Mutational analysis of a minibinder against a Selenomonas nucleotidyltransferase domain protein

Target, the Selenomonas protein or possibly one domain of it: MLLTIPAVKERIAPVCKAHGVAKVYLFGSYARGEATEESDVDLHIEGGRIQGLFELSGFRQDIVEALEKDVDIITCMPKPPHFRENLEREEILLYAN

Starting minibinder, 63 residues: SSDFIRLQRFLDKQRPKSEDEVRRLAKKFVKENGLDYSDKKIDNVVNNFKWFYRKYGYYYLLQ

The two are predicted to dock like this:
């Protein structure tokens, strides 16, 4: 299954609200328009109420169920400047509280 | 939900060594707590635990 960005936004919004996440950004192949049906959805979150790994685990579970896609989540920008700058350039805001 | 967080903590505490053991323990928790998880939801629980283990390894278990 290959989702559009508007579909991703729509499906995750209730989950983001329920978990109190501050912001969610899309990155990776979906953000670059290079996604295939086999691609994961790559998300960068600013946690808000999500403050630990067990809370993050619950959030990821609900996102996977909402998208019906495998999901990779990062909570921190990559440390190497090249990777960080590329991510900042390609990121698309999906949700903000 | 709080039930899912309790389930993740239960699995983490049990130190399962295989996917089959994660699945068995998840089903046990669901039954013992009066929850009604579909087979699909159990599959998602197992895959989510594997993702956290793979991404954070033993480090996840110390959090």
């Amino acid at each position: 299954m290959l989702l559009t960005i508007p579909a991703v936004k729509e499906r995750i919004a209730p989950v983001c609200k329920a978990h109190g996440v501050a912001k969610v950004y899309l990155f990776g192949s979906y953000a670059r328009g290079e996604a295939t049906e086999e691609s994961d959805v790559d998300l960068h979150i600013e946690g808000g109420r999500i403050q630990g790994l067990f809370e993050l685990s619950g959030f990821r579970q609900d996102i996977v169920e909402a998208l019906e896609k495998d999901v990779d989540i990062i909570t921190c920008m990559p440390k190497p400047p090249h990777f960080r700058e590329n991510l900042e350039r390609e990121e698309i805001l999906l949700y903000a509280n | 939900s709080s039930d899912f967080i309790r389930l993740q903590r239960f699995l983490d505490k049990q130190r399962p060594k295989s996917e089959d053991e994660v699945r068995r323990l998840a089903k046990k928790f669901v039954k013992e707590n009066g929850l009604d998880y579909s087979d699909k939801k159990i599959d998602n629980v197992v895959n989510n635990f594997k993702w956290f283990y793979r991404k954070y390894g033993y480090y996840y278990l110390l959090q």

The site comprised a helical surface of the target, from Leu53 and Phe54 to Glu65, and a neighbouring strand bearing Asp72 and Ile73. The binder's first helix lay mainly against Phe54, while its third met both the helical surface and the strand. None of these binders was made or assayed; all structures and outcomes were computed. Each round mutated the parent sequence, meaning the best design up to that point.

1. In the V45N/N48S/Y60I variant, predicted recognition of the target was poorer than in the parent sequence. No reliable binding pose emerged. Binder Asn48 had hydrogen-bonded to target Ser57 and Arg60, whereas Val45 and Tyr60 had only grazed the target. A shorter serine may not reach those partners, although the mutations were not separated.

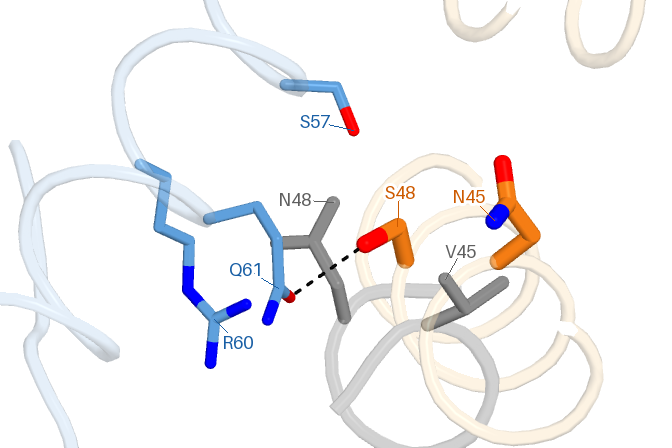
N48S and V45N near target Ser57, Arg60 and Gln61, with old side chains in gray, new ones in orange and target residues in blue. Here and below, any dashes link polar atoms that lie close in one sampled model; the text goes by what most predictions agree on, which may be fewer bonds.

2. With R9Y/F52Y in place, the binder was predicted to bind worse. Its Arg9 had rested on target Phe54, and its Phe52 on target Leu56, Ser57 and Arg60. An added hydroxyl at position 52 may be costly to bury, but the complex was too uncertain to implicate either tyrosine.

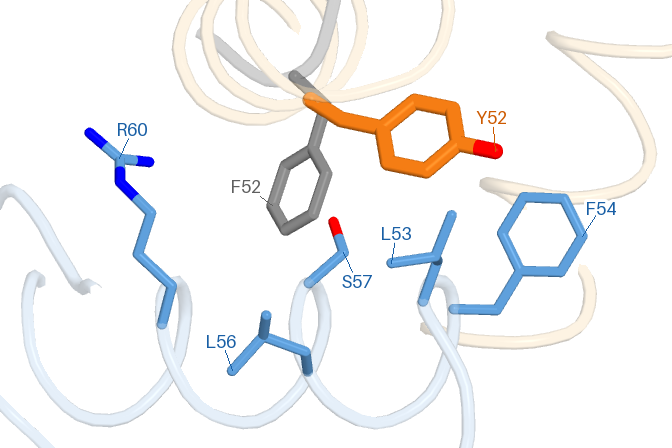
F52Y among target Leu53, Phe54, Leu56, Ser57 and Arg60.

3. With D12S/N48D/F52D introduced, computed affinity fell. The variant could not be placed with confidence. Binder Asp12 had contacted target Phe54, and the other mutations replaced a hydrogen-bonding amide and a packed ring with carboxylates, which are generally costly to remove from water.

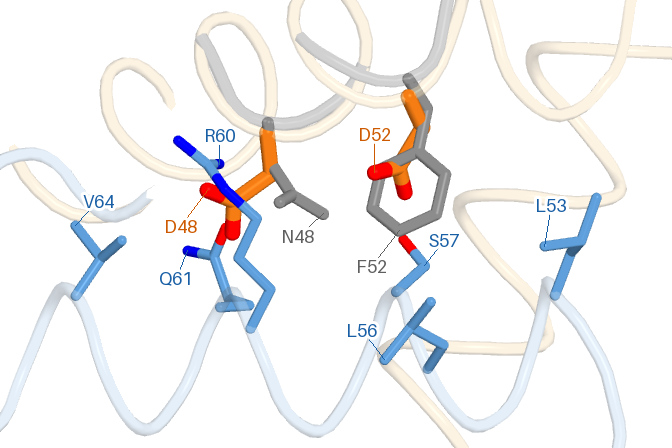
N48D and F52D, laid onto the parent pose, near target Leu56, Ser57 and Arg60.

4. The F52D/Y60A variant showed poorer modelled recognition than the parent sequence. It had no dependable pose. Since binder Tyr60 had only brushed target Phe54, exchanging the Phe52 ring for a charge seemed the likelier cause, though this was not isolated.

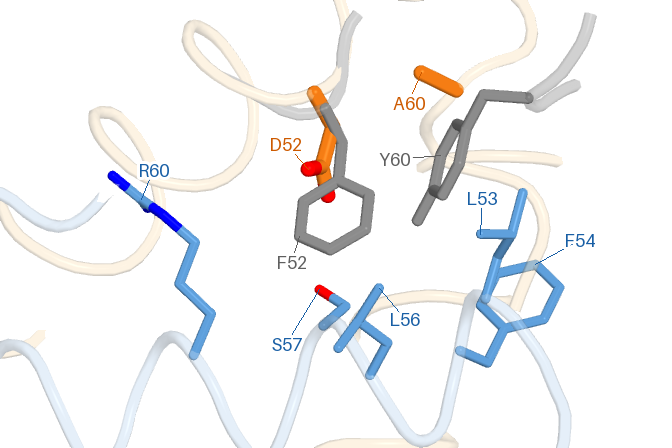
F52D and Y60A, superposed on the parent pose, near target Leu53, Phe54 and Ser57.

5. With Q8M/V22I/Y56L in place, the binder was expected to bind far better, and it became the parent sequence. Its Met8 lay against target Phe54 and its Leu56 against target Leu53, as their predecessors had, while position 22 still made no lasting contact. Less polar side chains plausibly suited this hydrophobic patch, but no single mutation could be credited. Elsewhere, binder Trp51 gained packing against target Leu56 and Ser57, and binder Asn48 lost its hydrogen bond to the Ser57 side chain while keeping that to the backbone.

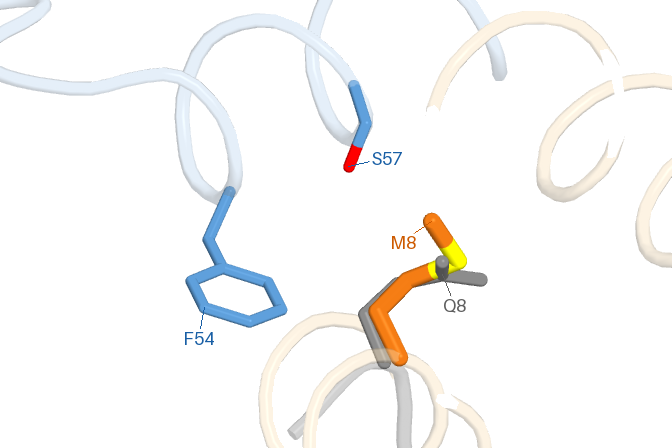
Q8M beside target Phe54 and Ser57.

6. On introduction of K41S/N48T/W51Q, predicted affinity fell sharply. In the parent, Lys41 formed a salt bridge with target Glu65, Asn48 bonded to target Ser57 and Arg60, and Trp51 combined helix packing with a hydrogen bond to target Asp72. Disturbing these together probably explained why no credible pose remained.

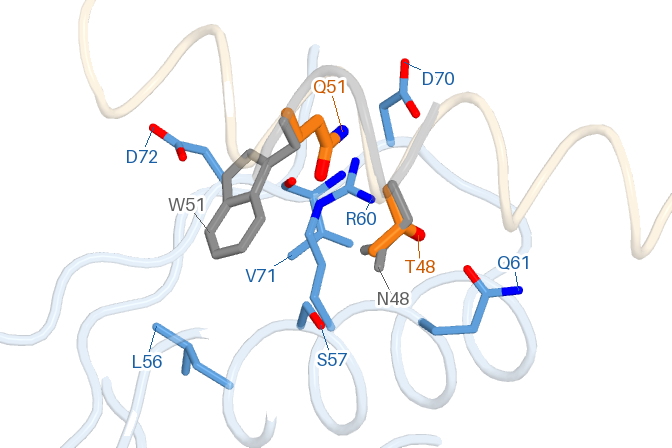
W51Q and N48T, laid onto the parent pose, near target Ser57, Arg60 and Asp72.

7. In the F4T/N44T variant, computed recognition was poorer. Binder Phe4 had covered target Gly58 and Gln61, but Thr4 reached only Gln61. Binder Thr44 kept the contact with target Val64 and added Gln61. Glycine leaves a helix surface open for a ring to lie on, so uncovering it may have outweighed that gain.

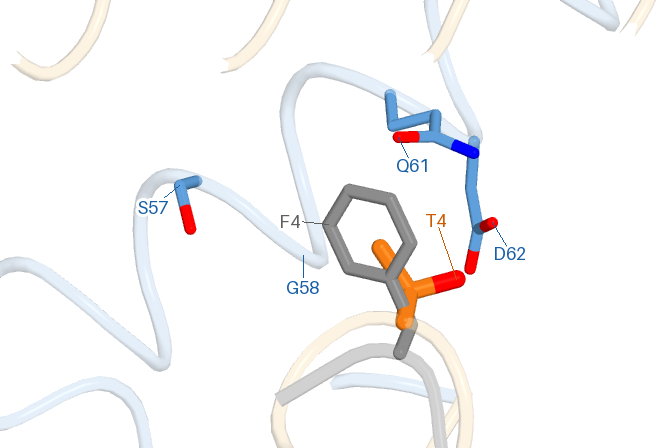
F4T near target Ser57, Gly58 and Gln61.

8. With W51Y alone in place, the binder was predicted to bind far worse. The indole had lain across target Leu56, Ser57 and Arg60 while donating a hydrogen bond to Asp72. Tyrosine is also an aromatic donor, yet it gave no trustworthy pose, suggesting that tryptophan's breadth and geometry mattered.

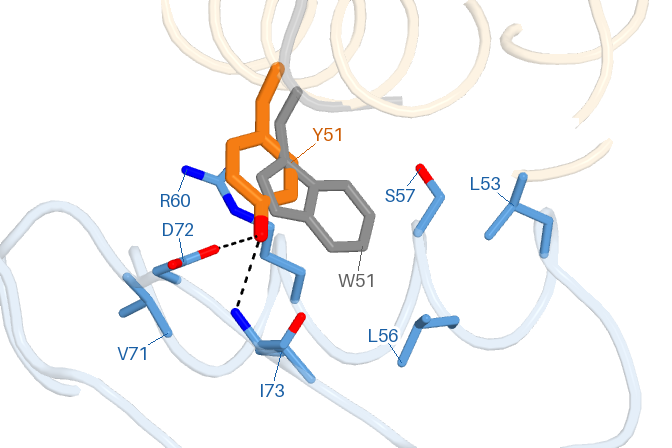
W51Y among target Leu56, Ser57, Arg60 and Asp72.

9. With N48Y introduced, modelled affinity dropped steeply. The binding mode became uncertain. Binder Asn48 had sat close enough to bond with the backbone of target Ser57 and with Arg60, an arrangement that a bulky ring presumably could neither fit nor reproduce.

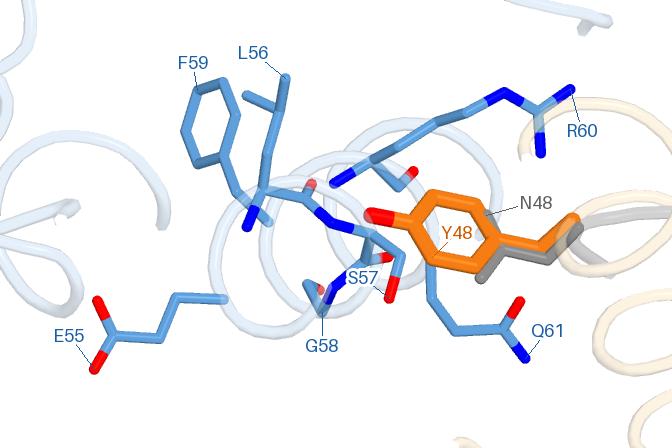
N48Y, superposed on the parent pose, near target Ser57, Arg60 and Gln61.

10. In the Y58L variant, predicted recognition improved, and the mutation was carried forward. Neither tyrosine nor leucine at this binder loop position made persistent contact with the target, so the interface contacts did not explain the gain.

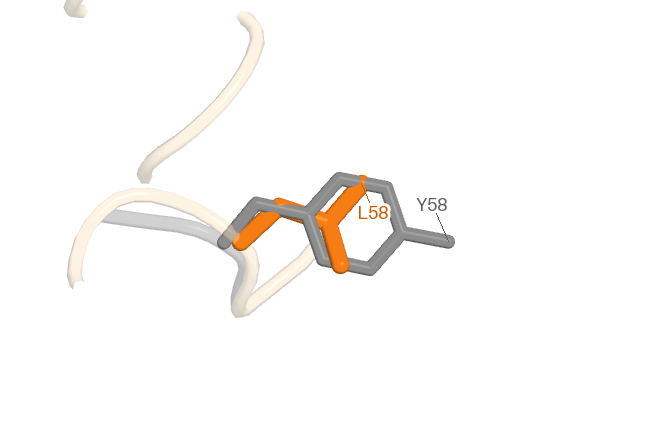
Y58L, with no target residue near enough to be drawn.

11. With N44E in place, the binder was expected to bind about as well as before, and the parent sequence was retained. Its Asn44 now only skimmed the target. Glu44 hydrogen-bonded to target Gln61 and packed against Val64, but lay near the negative Glu65, so repulsion may have cancelled the benefit.

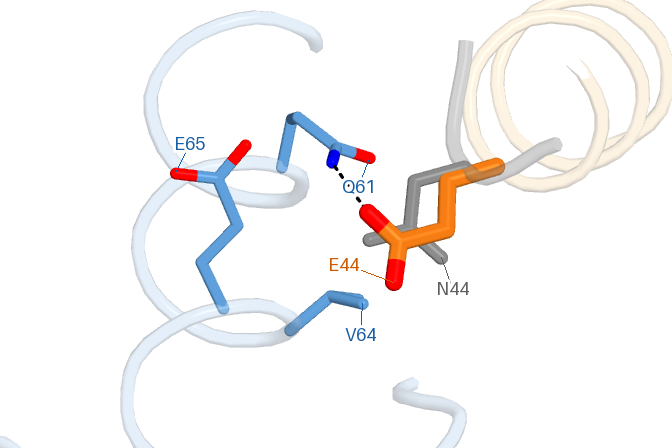
N44E beside target Gln61, Val64 and Glu65.

12. With I5Y/V45Y/N48T introduced, computed affinity fell greatly. Binder Ile5 had packed against target Phe54, and binder Val45 had lightly touched target Gln61. The tyrosines may have crowded the interface, and threonine lacks the amide of Asn48, but no reliable pose was available to distinguish these causes.

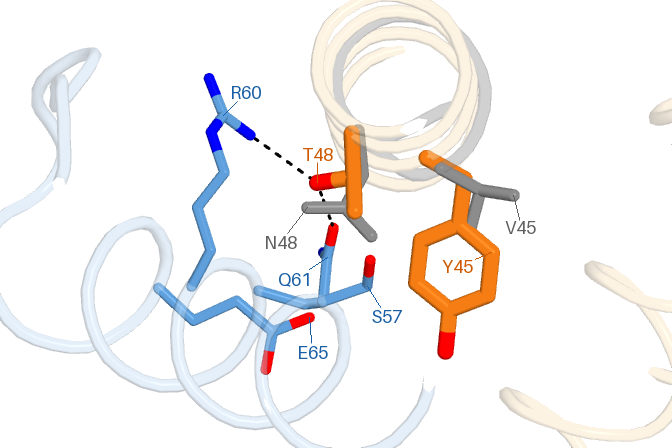
N48T and V45Y near target Ser57, Arg60, Gln61 and Glu65.

13. The M8Y/N44T/F52Y variant showed far poorer predicted recognition. Its placement was unresolved. In the parent, Met8 contacted target Phe54, and Phe52 by now lay on target Leu53 and Phe54. As in round 2, hydroxyl-bearing rings may have suited this nonpolar patch badly, although neither round isolated them.

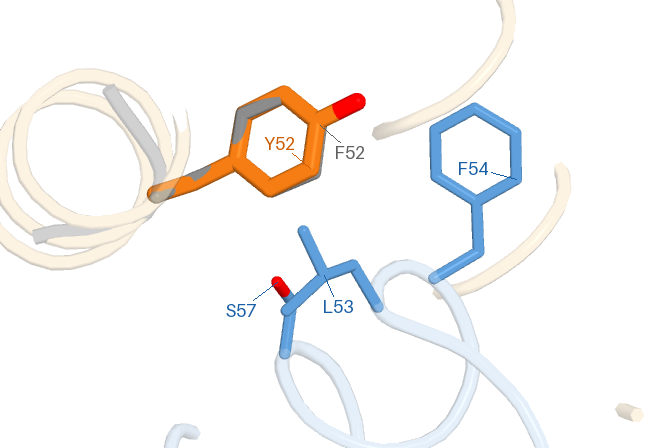
F52Y beside target Leu53, Phe54 and Ser57.

14. With D12F/N44T in place, the binder was predicted to bind better, giving a new parent sequence. Its Phe12 offered target Phe54 an aromatic partner in place of a carboxylate. Its Thr44 hydrogen-bonded to target Gln61 and packed against Val64, as glutamate had in round 11, but without a charge near Glu65. Either mutation or both could have contributed.

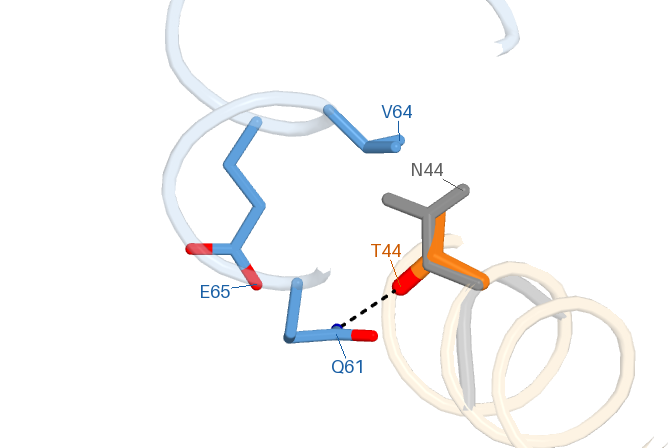
N44T beside target Gln61, Val64 and Glu65.

15. On introduction of F52A, modelled affinity fell sharply. Binder Ala52 still touched target Leu53 but no longer reached Phe54. Binder Lys55 also lost its packing on Leu53, and Thr44 its hydrogen bond to target Gln61. The ring thus appeared both to cover the patch and to steady neighbouring contacts.

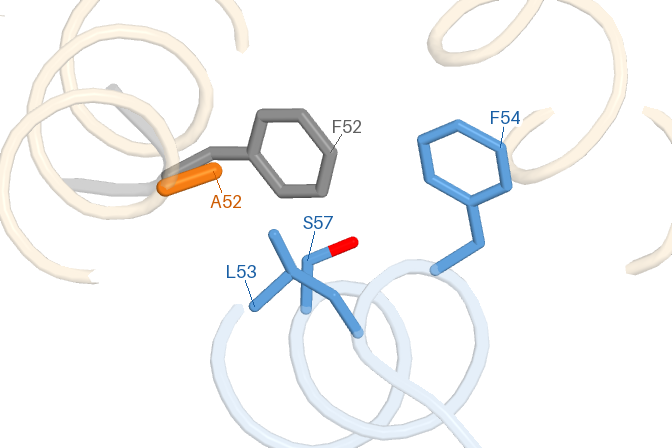
F52A beside target Leu53, Phe54 and Ser57.

16. In the V45L/N48D variant, computed recognition was far poorer. No convincing complex was obtained. Aspartate resembles asparagine in shape, but its side chain cannot donate a hydrogen bond to the backbone carbonyl of target Ser57. That was a plausible cause, although the larger binder Leu45 could also have contributed.

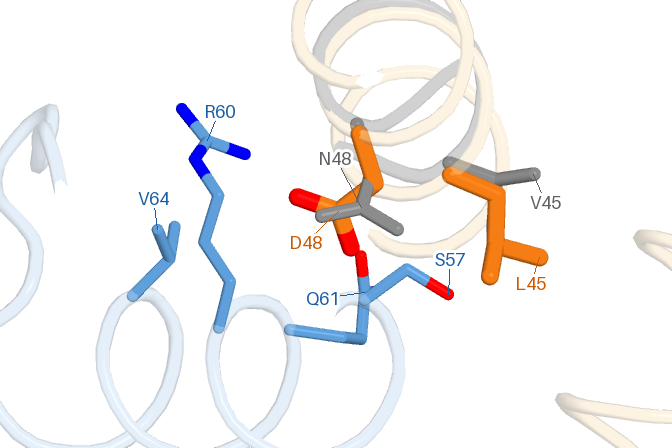
N48D and V45L, laid onto the parent pose, near target Ser57, Arg60 and Gln61.

17. With R9E/N48H in place, the binder was expected to bind far worse. Its pose was again uncertain. Histidine may have been too large to replicate the bonds from binder Asn48 to target Ser57 and Arg60, but its effect could not be separated from the charge reversal beside target Phe54.

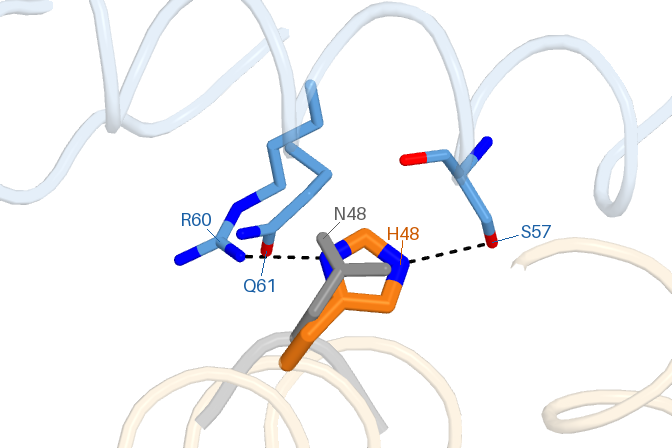
N48H near target Ser57, Arg60 and Gln61.

18. With R9E/K41G/F52I introduced, predicted affinity dropped heavily. Binder Glu9 still met target Phe54, and Ile52 contacted target Leu53, Phe54 and Ser57. However, Gly41 removed the salt bridge to target Glu65 and may have loosened the binder's third helix. Along that helix, Thr44 lost its bond to target Gln61, and Asn48 switched from the backbone of target Ser57 to its side chain.

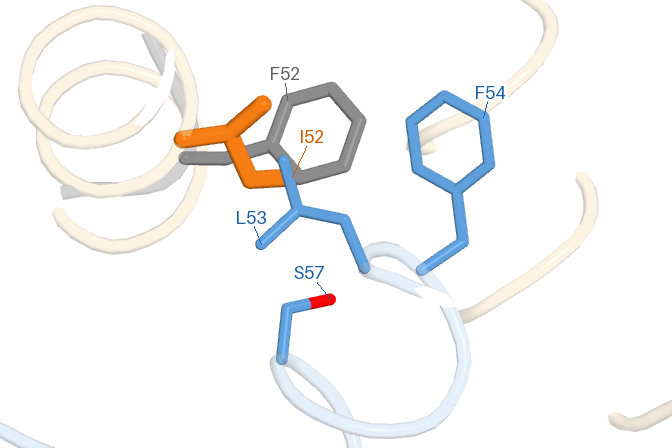
F52I beside target Leu53, Phe54 and Ser57.

19. In the R9P variant, modelled recognition was far poorer. Binder Pro9 still touched target Phe54, but binder Ile5 no longer did, and Thr44 lost its bond to target Gln61. Because proline lacks a backbone amide hydrogen, distortion of the first helix was a reasonable explanation.

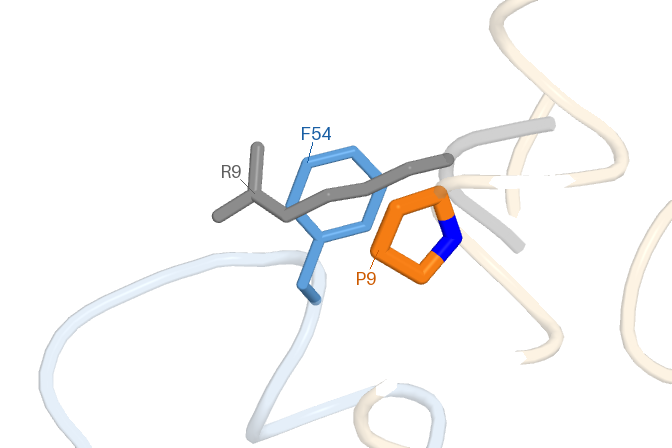
R9P beside target Phe54.

The best design, from round 14, carried Q8M/D12F/V22I/N44T/Y56L/Y58L and was predicted to bind far better than the starting design.

Its sequence was: SSDFIRLMRFLFKQRPKSEDEIRRLAKKFVKENGLDYSDKKIDTVVNNFKWFYRKLGLYYLLQ

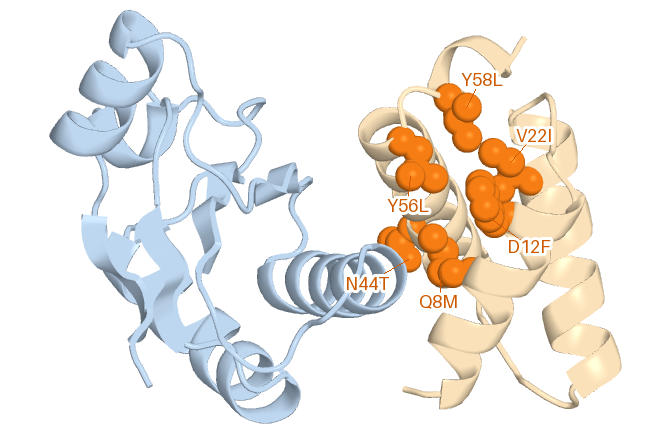
The final complex, with the target in pale blue, the binder in pale orange and side chains differing from the start as orange spheres.

Overall, the predictions favoured a largely nonpolar cover for target Leu53 and Phe54. Binder Phe52 spanned both, with Leu56 on the former and Ile5, Met8, Arg9 and Phe12 around the latter, while Phe4 lay over target Gly58. Single mutations gave the clearest support for phenylalanine at 52, tryptophan at 51 reaching target Asp72, and the compact amide of asparagine at 48 bonding to target Ser57 and Arg60. The favoured design also had a neutral threonine at 44 beside target Gln61, lysines at 41 and 55 paired with target Glu65 and Asp72, and leucine at the noncontacting position 58.

The predictions argued against replacing Asn48 or Trp51, shrinking Phe52 or making it polar, and placing proline at position 9 in the first helix. An acidic side chain at 44, close to target Glu65, offered no predicted advantage.